# Editing a nanobody against a BrnT family toxin

Target, a BrnT family toxin: MSHLTFDWDPRKDASNRKKHDVSFNEAKTAFTDEFGRLIADPDHSTDEDRFILLGTSIHSRLLVVCHCVRDGETIRIISARKADKQERKTYEGYRYA

Starting nanobody (VHH): EVQLVESGGGLVQPGGSLRLSCVGSGRRVLIFSAGWYRQAPGQEPEFLARIGFLGGANYADSVKGRFTISRDLAKSTVYLQMDYLKPEDTAVYYCNAEVYYEADDAWGQGTQVTVSS

Modelled complex:
Amino acid sequence: MSHLTFDWDPRKDASNRKKHDVSFNEAKTAFTDEFGRLIADPDHSTDEDRFILLGTSIHSRLLVVCHCVRDGETIRIISARKADKQERKTYEGYRYA
Amino acid sequence: EVQLVESGGGLVQPGGSLRLSCVGSGRRVLIFSAGWYRQAPGQEPEFLARIGFLGGANYADSVKGRFTISRDLAKSTVYLQMDYLKPEDTAVYYCNAEVYYEADDAWGQGTQVTVSS
């Protein structure tokens, strides 16, 4: 039946790697984190499909992954960066709780 | 609001198996992550297992090797396969999920599992 897929704009991936030192392939792996937290994107007042994943990649980096959901079947990665100190505290609070 | 509905509980003999299901109820639901917990009378809730969006799983030591969490994204369903059940596994089992488009985690109402001769 339906299978979940991931996609992204390759130009945004290249720009993100240059700007943040995070590839979207690595960002995708953060979705394997069973302790990952899903946060609504506060900057999405007119775009209800944007979300933030706060999750650990296979390279053991805690990432903030902005993404959207299309038709319940596709996750589009928009940007990704390493979490800051406050975001890490949030992640550790969720994981402990 | 999304509701989670557990099923598959019941009475089983020691050494038996059960498979619990947790299905998202409401408008089309996309479960991001989910977990199973249980609570026996007079006890604190106990974490059992959790599964991420792409299937990474973690288990409590008490059930590792006997319980398996899995999911079917197309059906918005999360499963807990419980093998080699013991009387100590008797409890109400709850699922919890982080769901897209929902601000708070969703919880099920619980399903009773009783392991008795």

The site combines strand residues of the target, including Arg37, Leu38, Phe51 and His67, with helical Phe31 and Thr32 and the loop from Asp33 to Gly36. Numbering runs sequentially along each chain rather than following an antibody scheme, and every edit is in the binder. All structures and outcomes here are computed, not measured, so real binding may differ.

## 1. Glycine 52 to serine

Gly52, in CDR2, only grazes target Phe31, Asp33 and Glu34. Compared with the starting design, the serine variant is predicted to be a stronger binder. Ser52 hydrogen bonds to the backbone of target Phe31 and Thr32 and rests against Thr32. Its small hydroxyl probably anchors the loop without crowding it. The edit is carried forward.

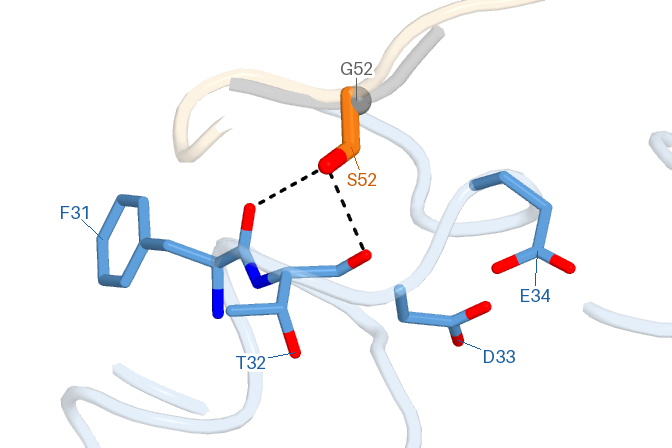
Glycine 52 to serine near target Phe31 to Glu34, with the old residue in gray, the new in orange and the target's in blue. Here and below, any dashes link polar atoms that lie close in one sampled model; a bond that most other predictions lack is treated as absent in the text.

## 2. Leucine 54 to tyrosine

Leu54, in CDR2, lies against target Phe6, Phe31 and Thr32 and shares a backbone hydrogen bond with Phe31. With tyrosine here, recognition of the target is expected to deteriorate sharply. No reliable bound arrangement emerges. A long, rigid ring may not fit where leucine does, so leucine stays.

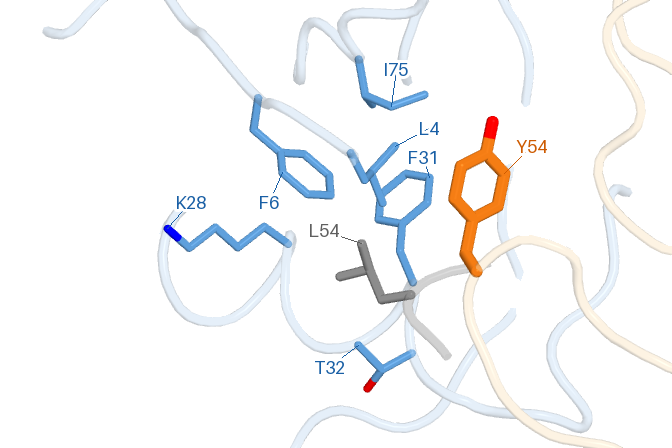
Leucine 54 to tyrosine, with target Phe6, Phe31 and Thr32.

## 3. Phenylalanine 32 to histidine, serine 52 to glycine

The binder's Phe32, in CDR1, covers target Phe31, Gly36, Arg37, Leu38 and Leu53, while Ser52 bonds to the target backbone. Introducing both edits greatly lowers predicted binding.

His32 reaches only target Phe31 and Leu38, and Gly52 makes neither backbone bond. A new bond from binder Arg50 to the backbone of target Glu34 evidently cannot compensate. Either edit could contribute to the loss, and both are dropped.

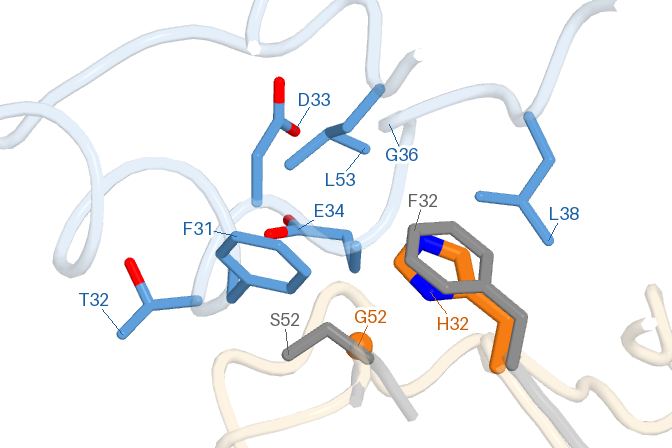
Phenylalanine 32 to histidine and serine 52 to glycine, with target Phe31, Thr32, Leu38 and Leu53.

## 4. Phenylalanine 32 to asparagine

This variant changes only the ring that sits on target Phe31, Leu38, Leu53 and their neighbours. Binding drops steeply, per the model, which cannot place the binder with confidence. A short polar amide is probably a poor cover for this greasy patch. Phenylalanine stays.

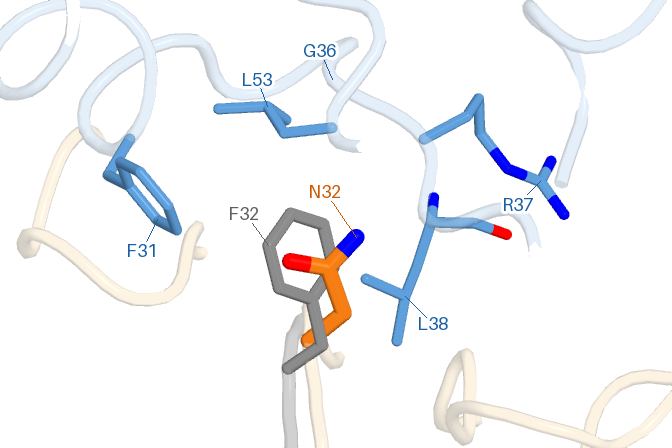
Phenylalanine 32 to asparagine, laid onto the earlier design's pose, with target Phe31, Leu38 and Leu53.

## 5. Serine 52 to arginine, asparagine 58 to tyrosine

Ser52 bonds to the backbone of target Phe31 and Thr32, and Asn58, also in CDR2, touches target Glu34. By the model's reckoning, this variant is a far weaker binder than the best design so far. It has no dependable pose. Both replacements are bulky and may crowd the target's loop, but their effects cannot be separated. Neither is kept.

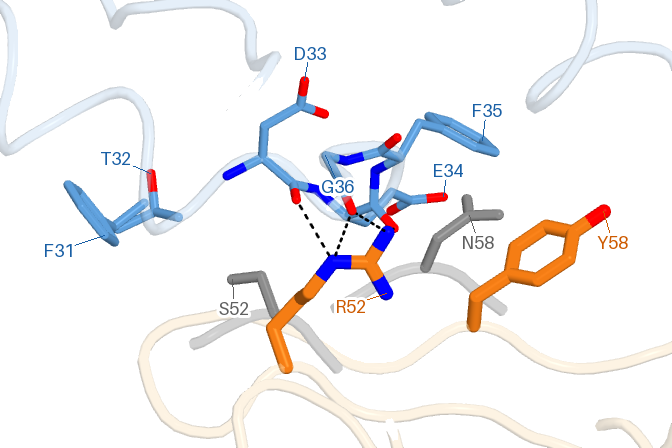
Serine 52 to arginine and asparagine 58 to tyrosine, with target Phe31 to Gly36.

## 6. Leucine 30 to glutamine

Leu30, in CDR1, leans on target Val69. As a result of the edit, predicted affinity decreases markedly. The bound position becomes uncertain, suggesting that even this small hydrophobic contact matters, or that leucine helps shape CDR1. Leucine stays.

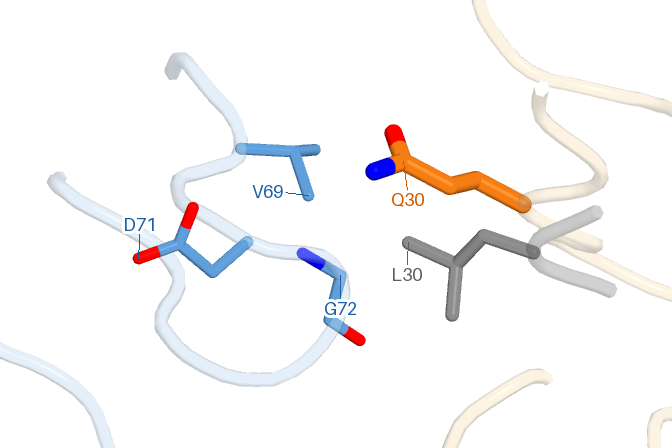
Leucine 30 to glutamine, with target Val69, Asp71 and Gly72.

## 7. Glutamate 98 to glutamine

Glu98, in CDR3, forms a salt bridge with target Arg37 and a hydrogen bond to the backbone of target Leu38. The glutamine variant is modelled as a stronger binder than the best design so far.

Gln98 keeps the Leu38 bond, hydrogen bonds to Arg37 and adds a bond to the backbone of target Gly36. An amide can donate as well as accept hydrogen bonds, which may offset the lost charge in this setting. Elsewhere, binder Phe47 and Arg50 engage target Phe35 and Glu34 respectively, while binder Phe32 leaves target Gly36 and Arg37. The edit is carried forward.

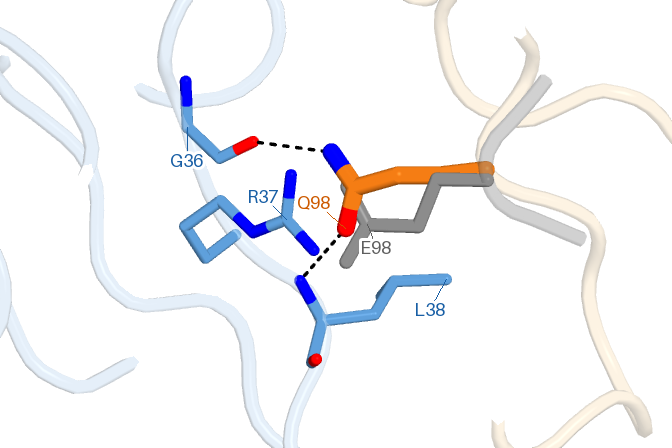
Glutamate 98 to glutamine, with target Gly36, Arg37 and Leu38.

## 8. Phenylalanine 32 to asparagine, alongside Gln98

The binder's Phe32 now touches target Phe31, Leu38 and Leu53. Should asparagine replace it, predicted recognition will deteriorate. Asn32 retains only Leu38, and binder Gln98 loses its bond to target Gly36. The penalty is milder than in variant 4, but again points to a need for nonpolar bulk. The edit is dropped.

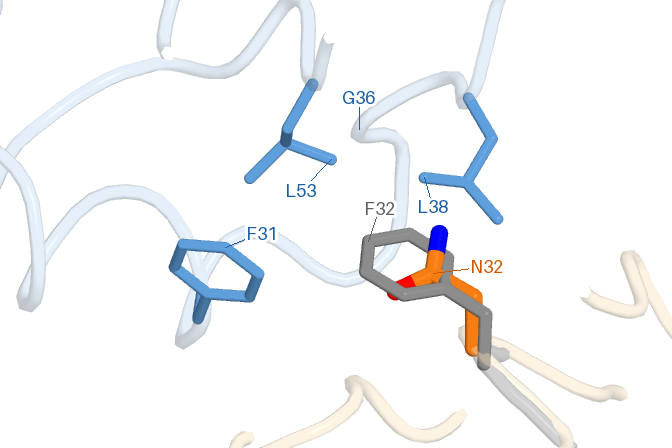
Phenylalanine 32 to asparagine, with target Phe31, Gly36, Leu38 and Leu53.

## 9. Phenylalanine 53 to leucine, asparagine 58 to alanine

The binder's Phe53, in CDR2, nestles against target Leu4, Phe31 and Ile75. Asn58 hydrogen bonds to target Glu34 and touches Glu34 and Phe35. Introducing the pair raises predicted binding.

Both smaller residues keep the same packing partners, although the Glu34 bond goes, as do the links from binder Arg28 and Tyr101 to target Asp49. These contacts do not explain the gain, and neither edit can be credited alone. Both are carried forward.

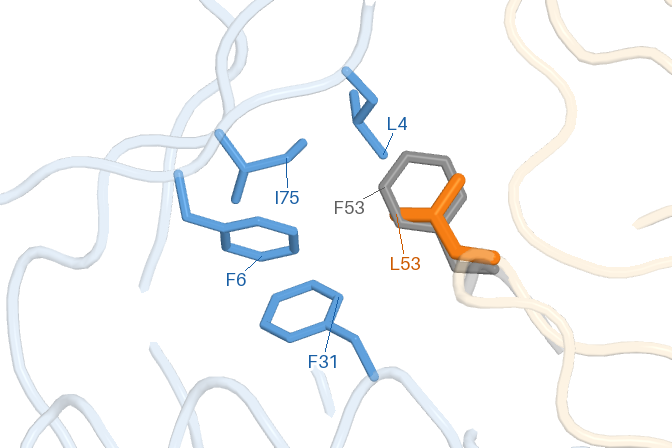
Phenylalanine 53 to leucine, with target Leu4, Phe6, Phe31 and Ile75.

## 10. Serine 52 to asparagine

Ser52 bonds to the backbone of target Phe31 and Thr32 and fits against Thr32, Asp33 and Glu34. With asparagine, binding falls heavily, per the model.

Asn52 keeps the Thr32 bond and gains one to Glu34, but loses the one to Phe31. Binder Leu53 also leaves target Phe31, binder Leu54 loses its backbone bond there, and binder Leu73 parts from target Leu4. The larger side chain seems to lever CDR2 away. Serine stays.

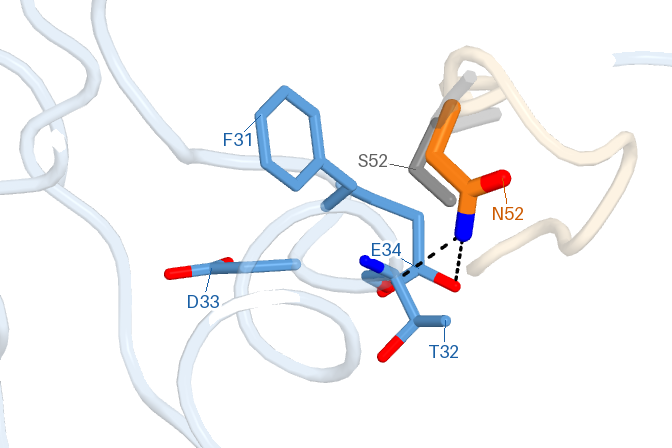
Serine 52 to asparagine, with target Phe31 to Glu34.

## 11. Valine 99 to serine

Val99, in CDR3, just brushes target Leu38. By the model's reckoning, the serine variant binds about as well as the best design so far. Ser99 is equally peripheral, which probably explains the tolerance, though binder Gln98 loses its bond to target Arg37. The edit is not adopted.

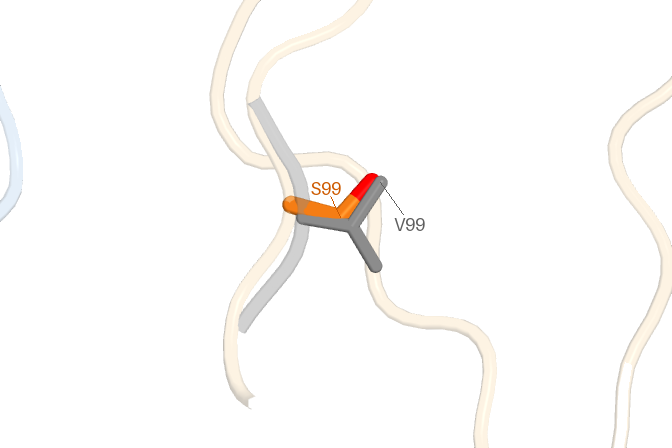
Valine 99 to serine, with no target residue close enough to draw.

## 12. Tyrosine 100 to phenylalanine

Tyr100, in CDR3, sits among target Leu38, Phe51, His67, Val69 and Ile75 and hydrogen bonds to His67. As a result of removing its hydroxyl, computed affinity decreases greatly.

Phe100 loses target His67 and Ile75. Further away, binder Leu30 leaves target Val69, and binder Ser52 loses its bond to target Phe31. The hydroxyl likely fixes the ring in a position that supports the wider interface. Tyrosine stays.

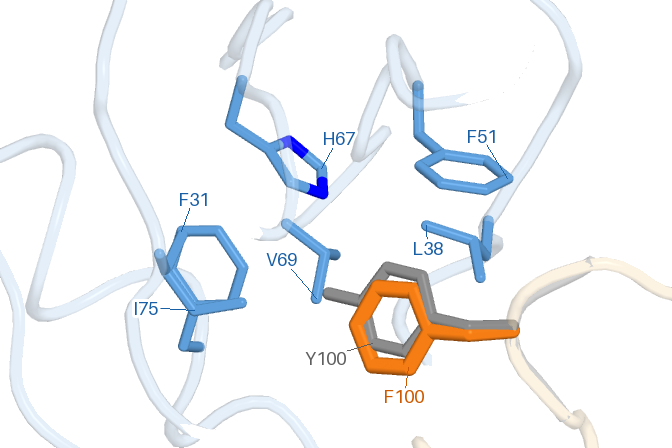
Tyrosine 100 to phenylalanine, with target Leu38, Phe51, His67, Val69 and Ile75.

## 13. Glutamine 98 to glutamate

Gln98 hydrogen bonds to target Arg37 and to the backbone of target Gly36 and Leu38. The glutamate variant is predicted to be about equally effective.

Glu98 gives up the Gly36 bond and regains the salt bridge to Arg37, while binder Asp105 loses its own bridge to that arginine. The trade appears even, so glutamine's advantage in variant 7 may depend on the surrounding residues. Gln98 is retained.

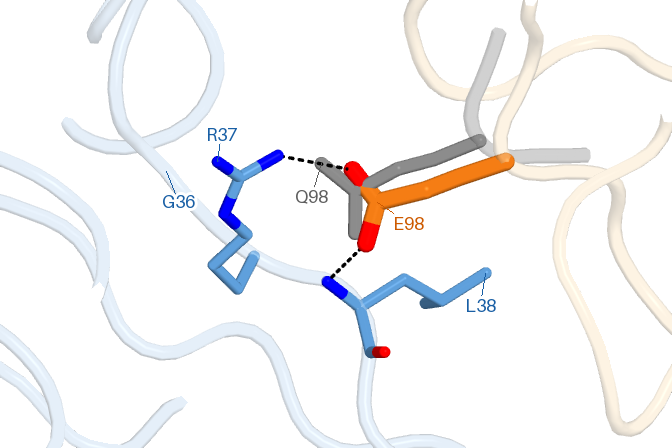
Glutamine 98 to glutamate, with target Gly36, Arg37 and Leu38.

## 14. Arginine 28 to lysine

Arg28, in CDR1, has no lasting target contact in the best design so far. Should lysine replace it, recognition is expected to continue essentially unaltered. Lys28 only skims target Asp71 and Gly72, so swapping positive side chains at this edge probably matters little. Arginine stays.

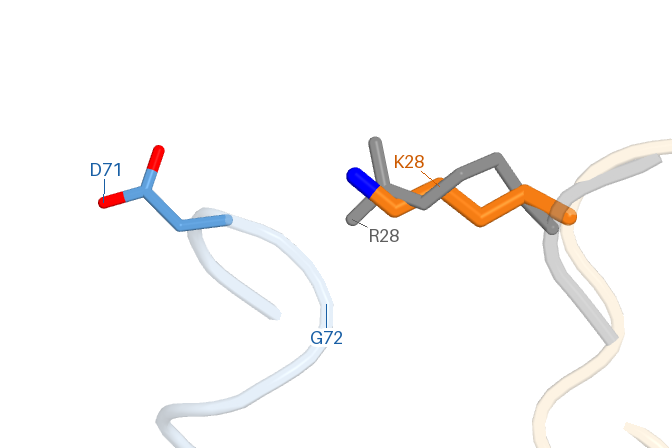
Arginine 28 to lysine, with target Asp71 and Gly72.

## 15. Alanine 58 to threonine

Ala58 rests on target Glu34 and Phe35. Introducing threonine leaves predicted binding roughly intact. Thr58 keeps both contacts and adds hydrogen bonds to Glu34, while binder Leu53 loses target Ile75. Bonds to a surface glutamate compete with water, which may be why they add little. Alanine stays.

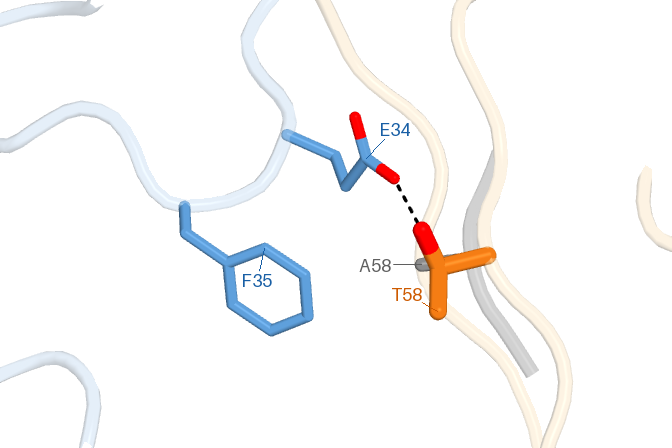
Alanine 58 to threonine, with target Glu34 and Phe35.

## 16. Serine 52 to glycine

Ser52 is tucked against target Thr32 to Glu34, bonded to the backbone of Phe31 and Thr32. With glycine, binding drops, per the model. Both bonds vanish, and binder Leu53 slips off target Phe31. This mirrors variant 1 and supports an anchoring role for the hydroxyl. Serine stays.

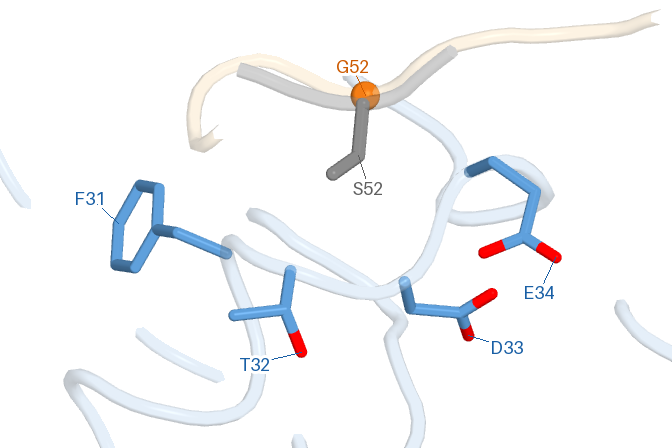
Serine 52 to glycine, with target Phe31 to Glu34.

## 17. Phenylalanine 32 to leucine, leucine 53 to methionine

Binder Phe32 covers target Phe31, Leu38 and Leu53, and binder Leu53 meets target Leu4, Phe31 and Ile75. By the model's reckoning, this variant is about as good a binder as the best design so far.

Leu32 keeps all its predecessor's partners and adds target Arg37, while Met53 holds target Leu4 and Ile75 but loses Phe31. Hydrophobic character seems to matter more here than an aromatic ring, at least in this pairing. Neither edit is adopted.

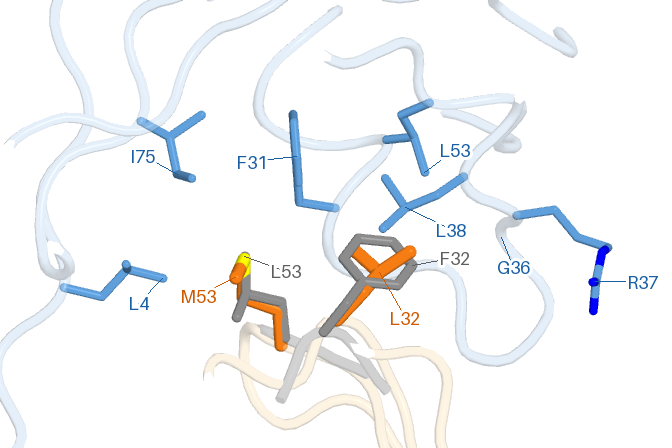
Phenylalanine 32 to leucine and leucine 53 to methionine, with target Leu4, Phe31, Leu38, Leu53 and Ile75.

## The best design and what the target wants

The best design is variant 9, carrying Ser52, Leu53, Ala58 and Gln98. It is predicted to bind far better than the start, with a confidently modelled interface.

Its sequence: EVQLVESGGGLVQPGGSLRLSCVGSGRRVLIFSAGWYRQAPGQEPEFLARISLLGGAAYADSVKGRFTISRDLAKSTVYLQMDYLKPEDTAVYYCNAQVYYEADDAWGQGTQVTVSS

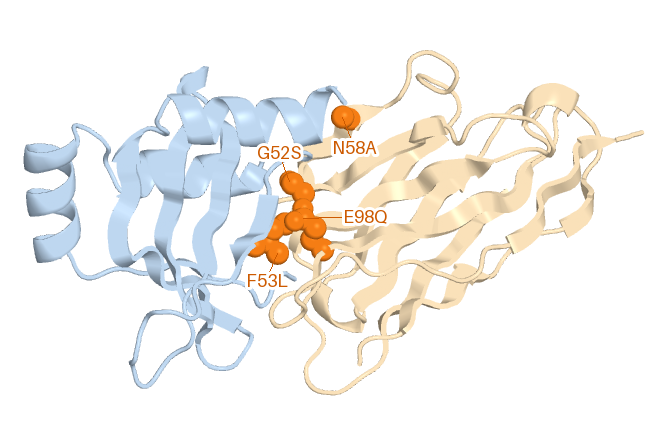
The final complex, with the target in pale blue, the binder in pale orange and the changed side chains as orange spheres.

The predictions favor hydrophobic coverage held in place by a few well-positioned hydrogen bonds. On the binder, that means phenylalanine, or perhaps leucine, at 32 over target Phe31, Leu38 and Leu53. It also means a nonpolar side chain at 53, leucine at 54 beside target Phe6 and Phe31, and leucine at 30 against target Val69.

The favored polar anchors are binder Ser52, which reaches the target backbone at Phe31 and Thr32, and binder Tyr100, whose hydroxyl meets target His67. Binder position 98 suits glutamine or, in some settings, glutamate, facing target Arg37 and the Leu38 backbone. Binder position 58 takes alanine or threonine, and 28 and 99 tolerate the swaps tried.

The predictions argue against polar replacements at binder positions 30 and 32, tyrosine at 54, removing the hydroxyl at 100, and either shrinking or enlarging the serine at 52.